Researcher: This site on the S23 ribosomal protein from Candidatus Uhrbacteria mixes charged and greasy helical residues beside a loop, so a binder must cover hydrophobic surface without stranding charges.

The target is: MTQLSNASFSAPPQDSELSILLDIKDSYLLWHSFLIHLPRLSRYTLGAKIDNLFTEILELALTAKFTRREEKKIFLETLSRKLDQLKFFITLLWEVKGIDAGKHGQISEKLGTIGRRLGGWIQNISKQLQ

The starting nanobody is: QVQLQESGGGLVQAGGSLRLSCAASGRILNLLTIGWFRQAPGTEREFVAAIRRLSEYPYYADSVKGRFTISIDKAKNTVYLQMNSLKPEDTAVYYCAASLGNSWNEGSSYWGQGTQVTVSS

Where do they meet?

Modeller: All structures and binding effects here are computed, not measured. Numbering is sequential along each chain, without an antibody scheme. In the binder's CDR2 loop, R52 forms salt bridges with target D23 and D26, S55 hydrogen-bonds to target D26, and Y57 rests on target L18 and L22. Framework residues F37, R45 and W111 gather around target F9.

Researcher: True or false: L100K+N105S+E106A would boost the binder's predicted affinity.

Modeller: True, predicted affinity rises, making this mutant the current lead. Of these CDR3 residues, only E106 grazes the target beforehand, at S5 and N6, and no replacement makes a lasting contact. Binder F47 also loses target A11. The contacts don't explain the gain.

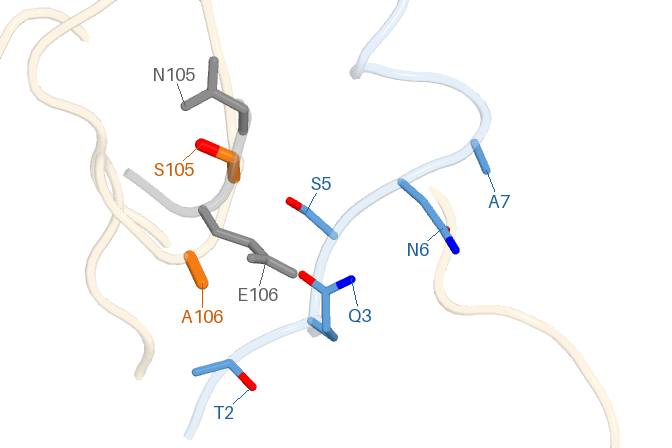
Binder E106A and N105S with target S5 and N6, showing old side chains in gray, new ones in orange and target residues in blue. These views use one predicted model apiece and draw its polar contacts as dashes; the description keeps to bonds found in a majority of the models.

Researcher: Should L29S+N30S+S109V bind worse than the current lead?

Modeller: No, it is predicted to bind better, and all three substitutions carry forward. Binder position 29 still brushes target Q106, position 30 stops doing so, and V109 has no stable partner. The benefit may be indirect, since binder L54 now reaches target L29 and binder A106 meets target N6.

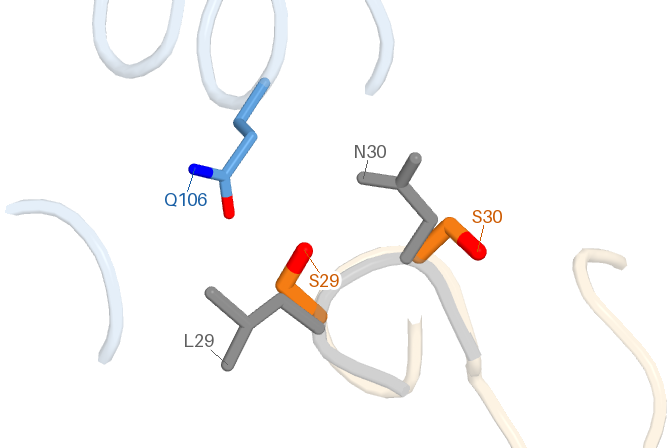
Binder L29S and N30S with target Q106.

Researcher: Claim: R52E+L54F+S55G and the current lead bind about equally. True or false?

Modeller: False; predicted binding is far worse, with no reliable placement. All three original residues touch target D26. Glutamate probably meets repulsion where arginine pairs with acids, while glycine lacks serine's hydrogen-bonding hydroxyl.

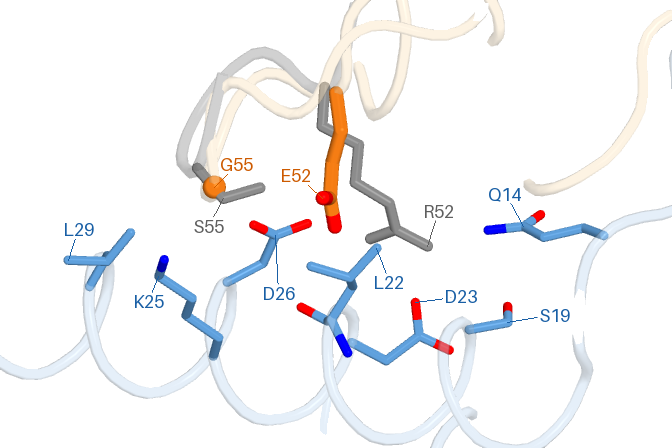
Binder R52E and S55G, overlaid on the lead's pose, with target D23, K25 and D26.

Researcher: Would L32I+R52G+Y59E raise affinity?

Modeller: No, predicted affinity falls sharply, and the binding geometry is uncertain. Glycine cannot supply R52's salt bridges, and Y59E replaces a tyrosine that hydrogen-bonds to target Q14. Either plausibly matters more than changing binder L32, which only skims target D26 and K110.

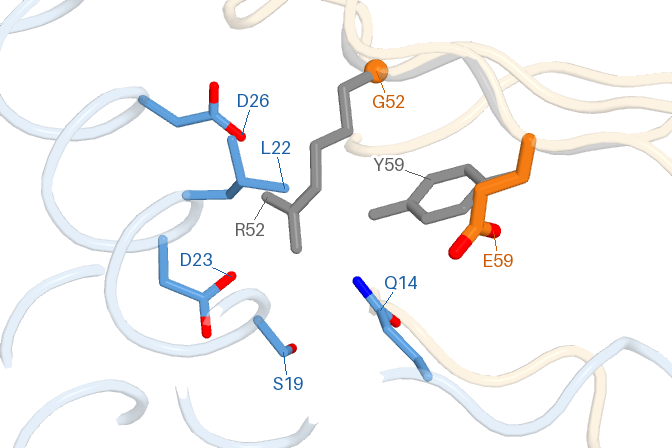
Binder R52G and Y59E, overlaid on the lead's pose, with target Q14, D23 and D26.

Researcher: Should Y57D+W104V+A106L bind less well than the lead?

Modeller: Yes, far less well in the predictions, which give no dependable pose. In the lead, Y57 covers target L18 and L22, W104 meets target F9, and A106 touches target N6. Removing both aromatics probably sacrifices hydrophobic packing on helix and loop together.

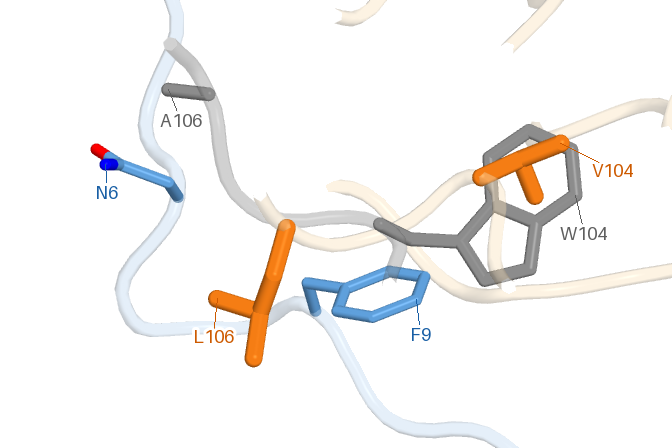
Binder A106L and W104V, overlaid on the lead's pose, with target N6 and F9.

Researcher: Claim: L32V+S99T leaves binding about level.

Modeller: False; it is predicted to bind better and becomes the current lead. V32 skims target D26 and K110 as leucine does, and binder position 99 still lacks a steady partner. However, the pose shifts: framework L4 gains packing and a backbone hydrogen bond with target T2, and framework E44 meets target F9, while binder L54 leaves target L29. The new beta-branched side chains may help by reshaping their loops.

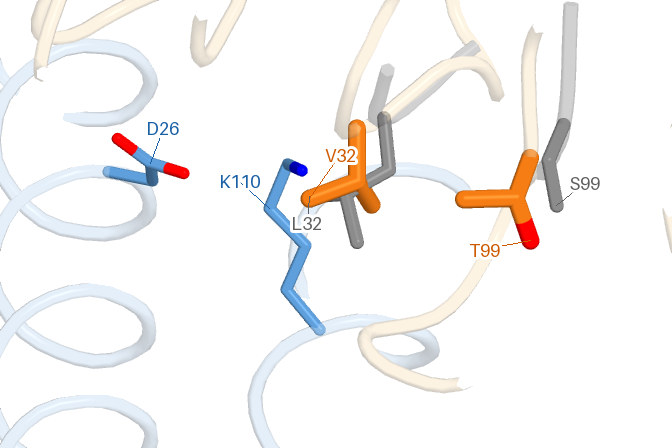
Binder L32V and S99T with target D26 and K110.

Researcher: True or false: R52Y+Y59L would strengthen binding.

Modeller: False; modelled binding is much weaker, with no convincing arrangement. In this lead, R52 also hydrogen-bonds to the backbone of target S19, whereas Y59 only grazes target L22. Losing arginine's charge and hydrogen bonds seems the likelier cause.

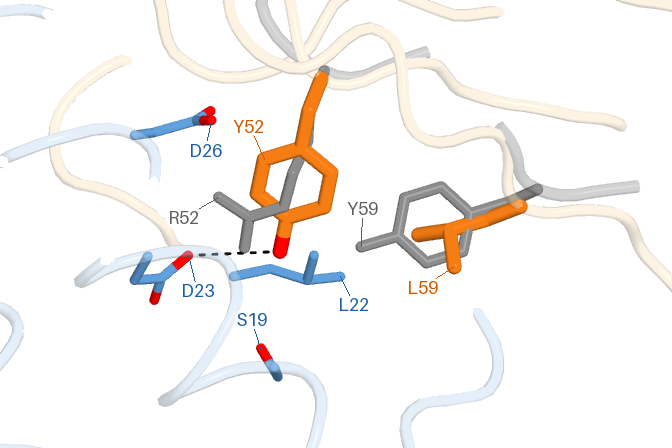
Binder R52Y and Y59L with target S19, L22, D23 and D26.

Researcher: Should we expect weaker binding from L54M+Y57F+S105A?

Modeller: Yes, predicted binding is far weaker. Yet methionine keeps target D26 and adds target L29 and L30, phenylalanine retains target L18 and L22, and alanine still brushes target F9. Elsewhere, binder R52 loses its bond to target S19, binder V109 leaves target F9, and binder E44 trades a hydrogen bond with target S8 for one with S10. Those changes may contribute, but hardly explain so large a drop.

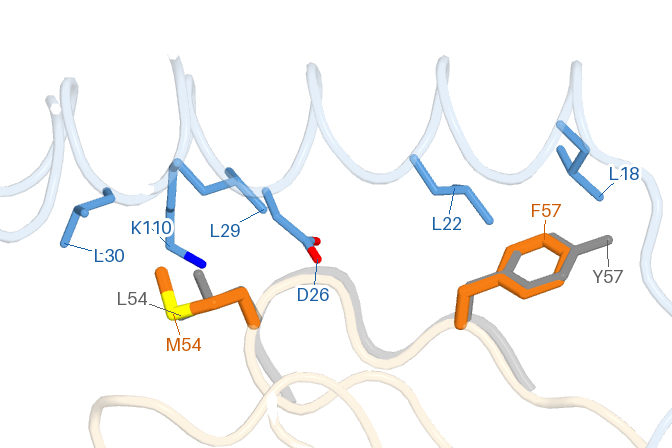
Binder L54M and Y57F with target L18, L22, D26, L29 and L30.

Researcher: Claim: Y57W+Y59F+Y110S binds about as well as the current lead.

Modeller: False; the mutant is predicted to bind worse. F59 sits more firmly against target L22, but W57 keeps only that leucine, losing target L18. Serine gives up Y110's packing against target T2 and L4. Binder L4 also releases target T2, and binder R52 loses target S19, suggesting a looser fit in both regions.

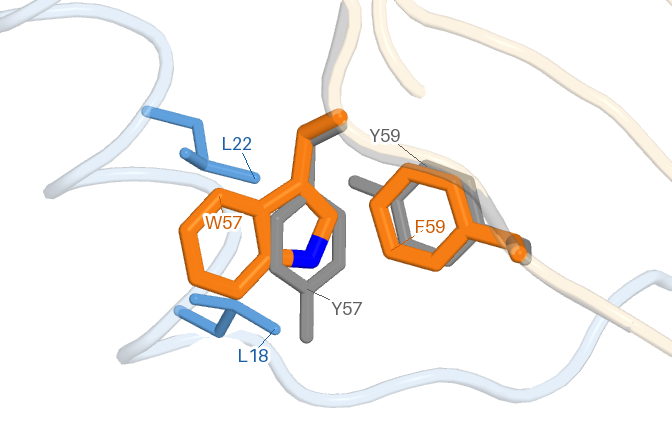
Binder Y57W and Y59F with target L18 and L22.

Researcher: Would R52I+S55G+Y110F boost affinity?

Modeller: No, computed affinity drops steeply, and no trustworthy pose emerges. Isoleucine and glycine remove the charge and hydroxyl that engage target D26. That probably outweighs Y110F, which preserves the ring used against target T2 and L4.

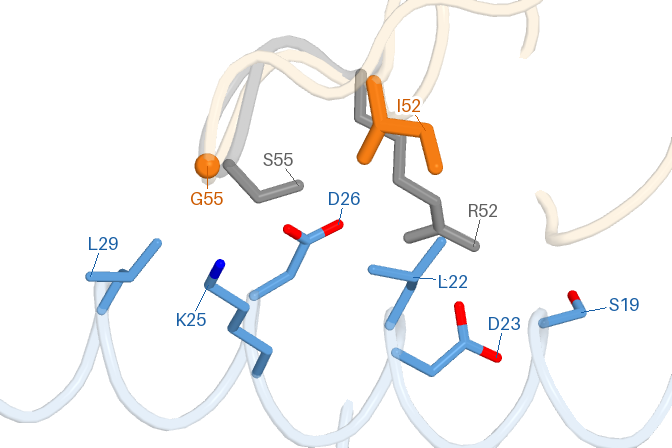
Binder R52I and S55G, overlaid on the lead's pose, with target D23, K25 and D26.

Researcher: Should V32F+R52L+S108T bind worse than the lead?

Modeller: Yes, far worse by prediction, with its placement unresolved. Leucine cannot replace R52's salt bridges. Phenylalanine might also crowd target D26 and K110, which V32 just reaches, while binder S108 has only a glancing contact with target L4 to lose.

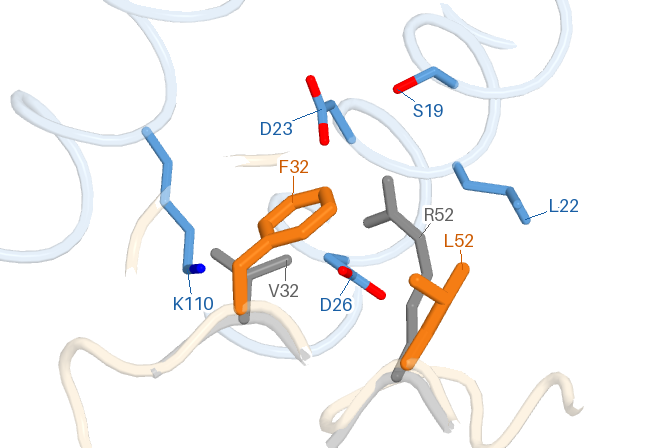
Binder R52L and V32F, overlaid on the lead's pose, with target D23, D26 and K110.

Researcher: Claim: Y57D+Y110H and the current lead bind about equally.

Modeller: False; predicted binding is far worse. D57 gains a salt bridge with target K25 but abandons target L18 and L22, and H110 loses tyrosine's hold on target T2 and L4. Binder L4 and R52 also lose target T2 and S19, respectively. The new charge pair apparently cannot repay these losses.

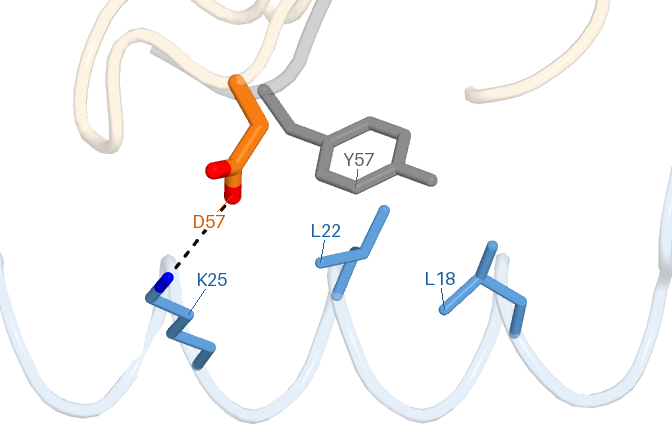
Binder Y57D with target L18, L22 and K25.

Researcher: True or false: S55L+G107A would improve affinity.

Modeller: False; expected affinity is much lower, and the new contacts cannot be assigned. Leucine adds bulk beside target K25 and removes the hydroxyl facing target D26. Binder G107 makes a backbone-to-backbone hydrogen bond with target S5, possibly in a shape that alanine disfavors.

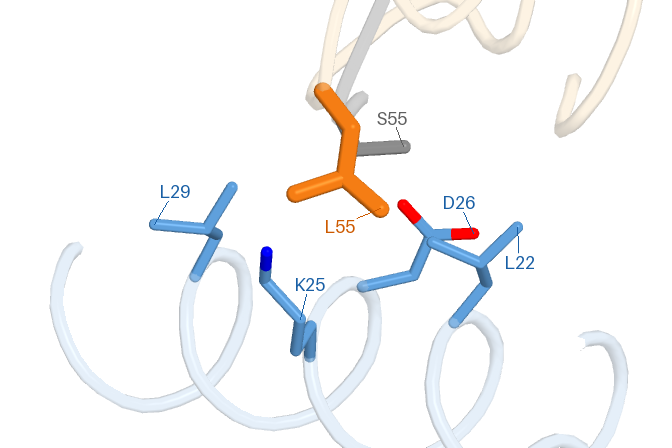
Binder S55L with target K25 and D26.

Researcher: Would R52L+S108R+Y110F be a weaker binder than the lead?

Modeller: Yes, it is predicted to be much weaker and lacks a credible pose. Position 110 stays aromatic, but position 52 loses its charge. An arginine at binder position 108, near target L4 in the lead, is presumably misplaced to serve target D23 and D26.

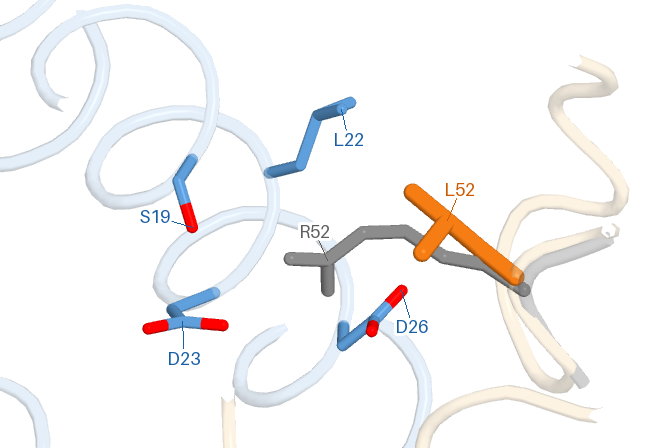
Binder R52L, overlaid on the lead's pose, with target S19, L22, D23 and D26.

Researcher: Claim: L54T+Y57D makes little difference to binding.

Modeller: False; modelled binding is far worse, without a settled orientation. Threonine shortens the side chain lying against target D26, and aspartate puts charge where tyrosine covers target L18 and L22. Poorer packing is a reasonable inference.

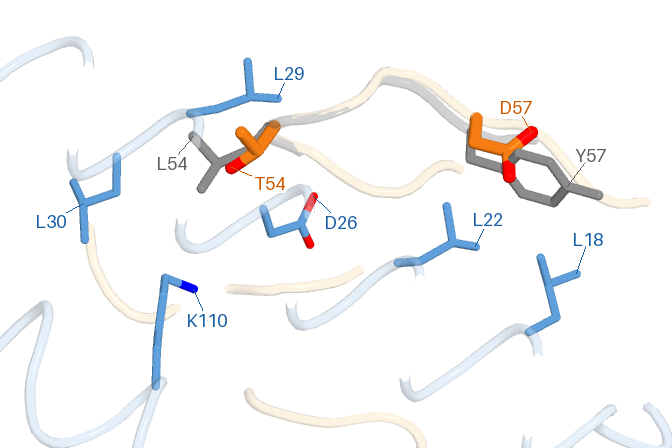
Binder L54T and Y57D, overlaid on the lead's pose, with target L18, L22 and D26.

Researcher: True or false: R52K+G107P+V109I would increase affinity.

Modeller: False; predicted affinity falls greatly, leaving the pose undetermined. Lysine keeps the charge but may not span target S19, D23 and D26 as arginine does. Proline restricts the backbone where G107 bonds to target S5, and isoleucine enlarges a residue now against target F9. Any of these could be responsible.

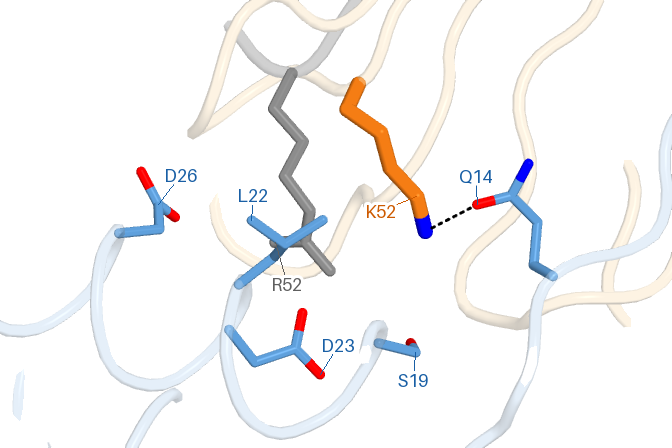
Binder R52K with target S19, D23 and D26.

Researcher: Which design comes out best overall?

Modeller: The one carrying L29S+N30S+L32V+S99T+L100K+N105S+E106A+S109V. It is predicted to bind far better than the start, with moderate confidence in its interface.

Its sequence is: QVQLQESGGGLVQAGGSLRLSCAASGRISSLVTIGWFRQAPGTEREFVAAIRRLSEYPYYADSVKGRFTISIDKAKNTVYLQMNSLKPEDTAVYYCAATKGNSWSAGSVYWGQGTQVTVSS

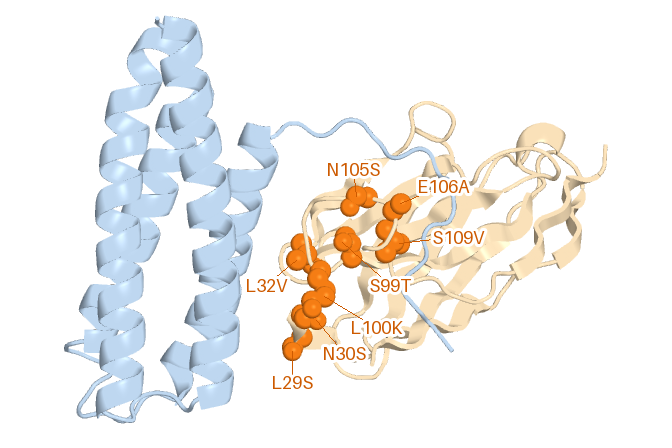
The final complex, with the target pale blue, the binder pale orange and side chains that differ from the start as orange spheres.

Researcher: What does this target want from a binder?

Modeller: Along the helix, the predictions favor arginine at binder position 52 for target D23 and D26, a small hydrogen-bonding serine at 55 with leucine beside it at 54, and tyrosine at 57 over target L18 and L22. Along the loop, they favor binder F37, W104, V109 and W111 around target F9, tyrosine at 110 against target T2 and L4, and glycine at 107 beside target S5.

The predicted gains come from substitutions at positions with little or no initial contact. Because every mutant combines substitutions, no single effect is isolated. Still, the predictions argue against replacing binder R52, removing the S55 hydroxyl, stiffening G107, or putting charge against the target's leucines.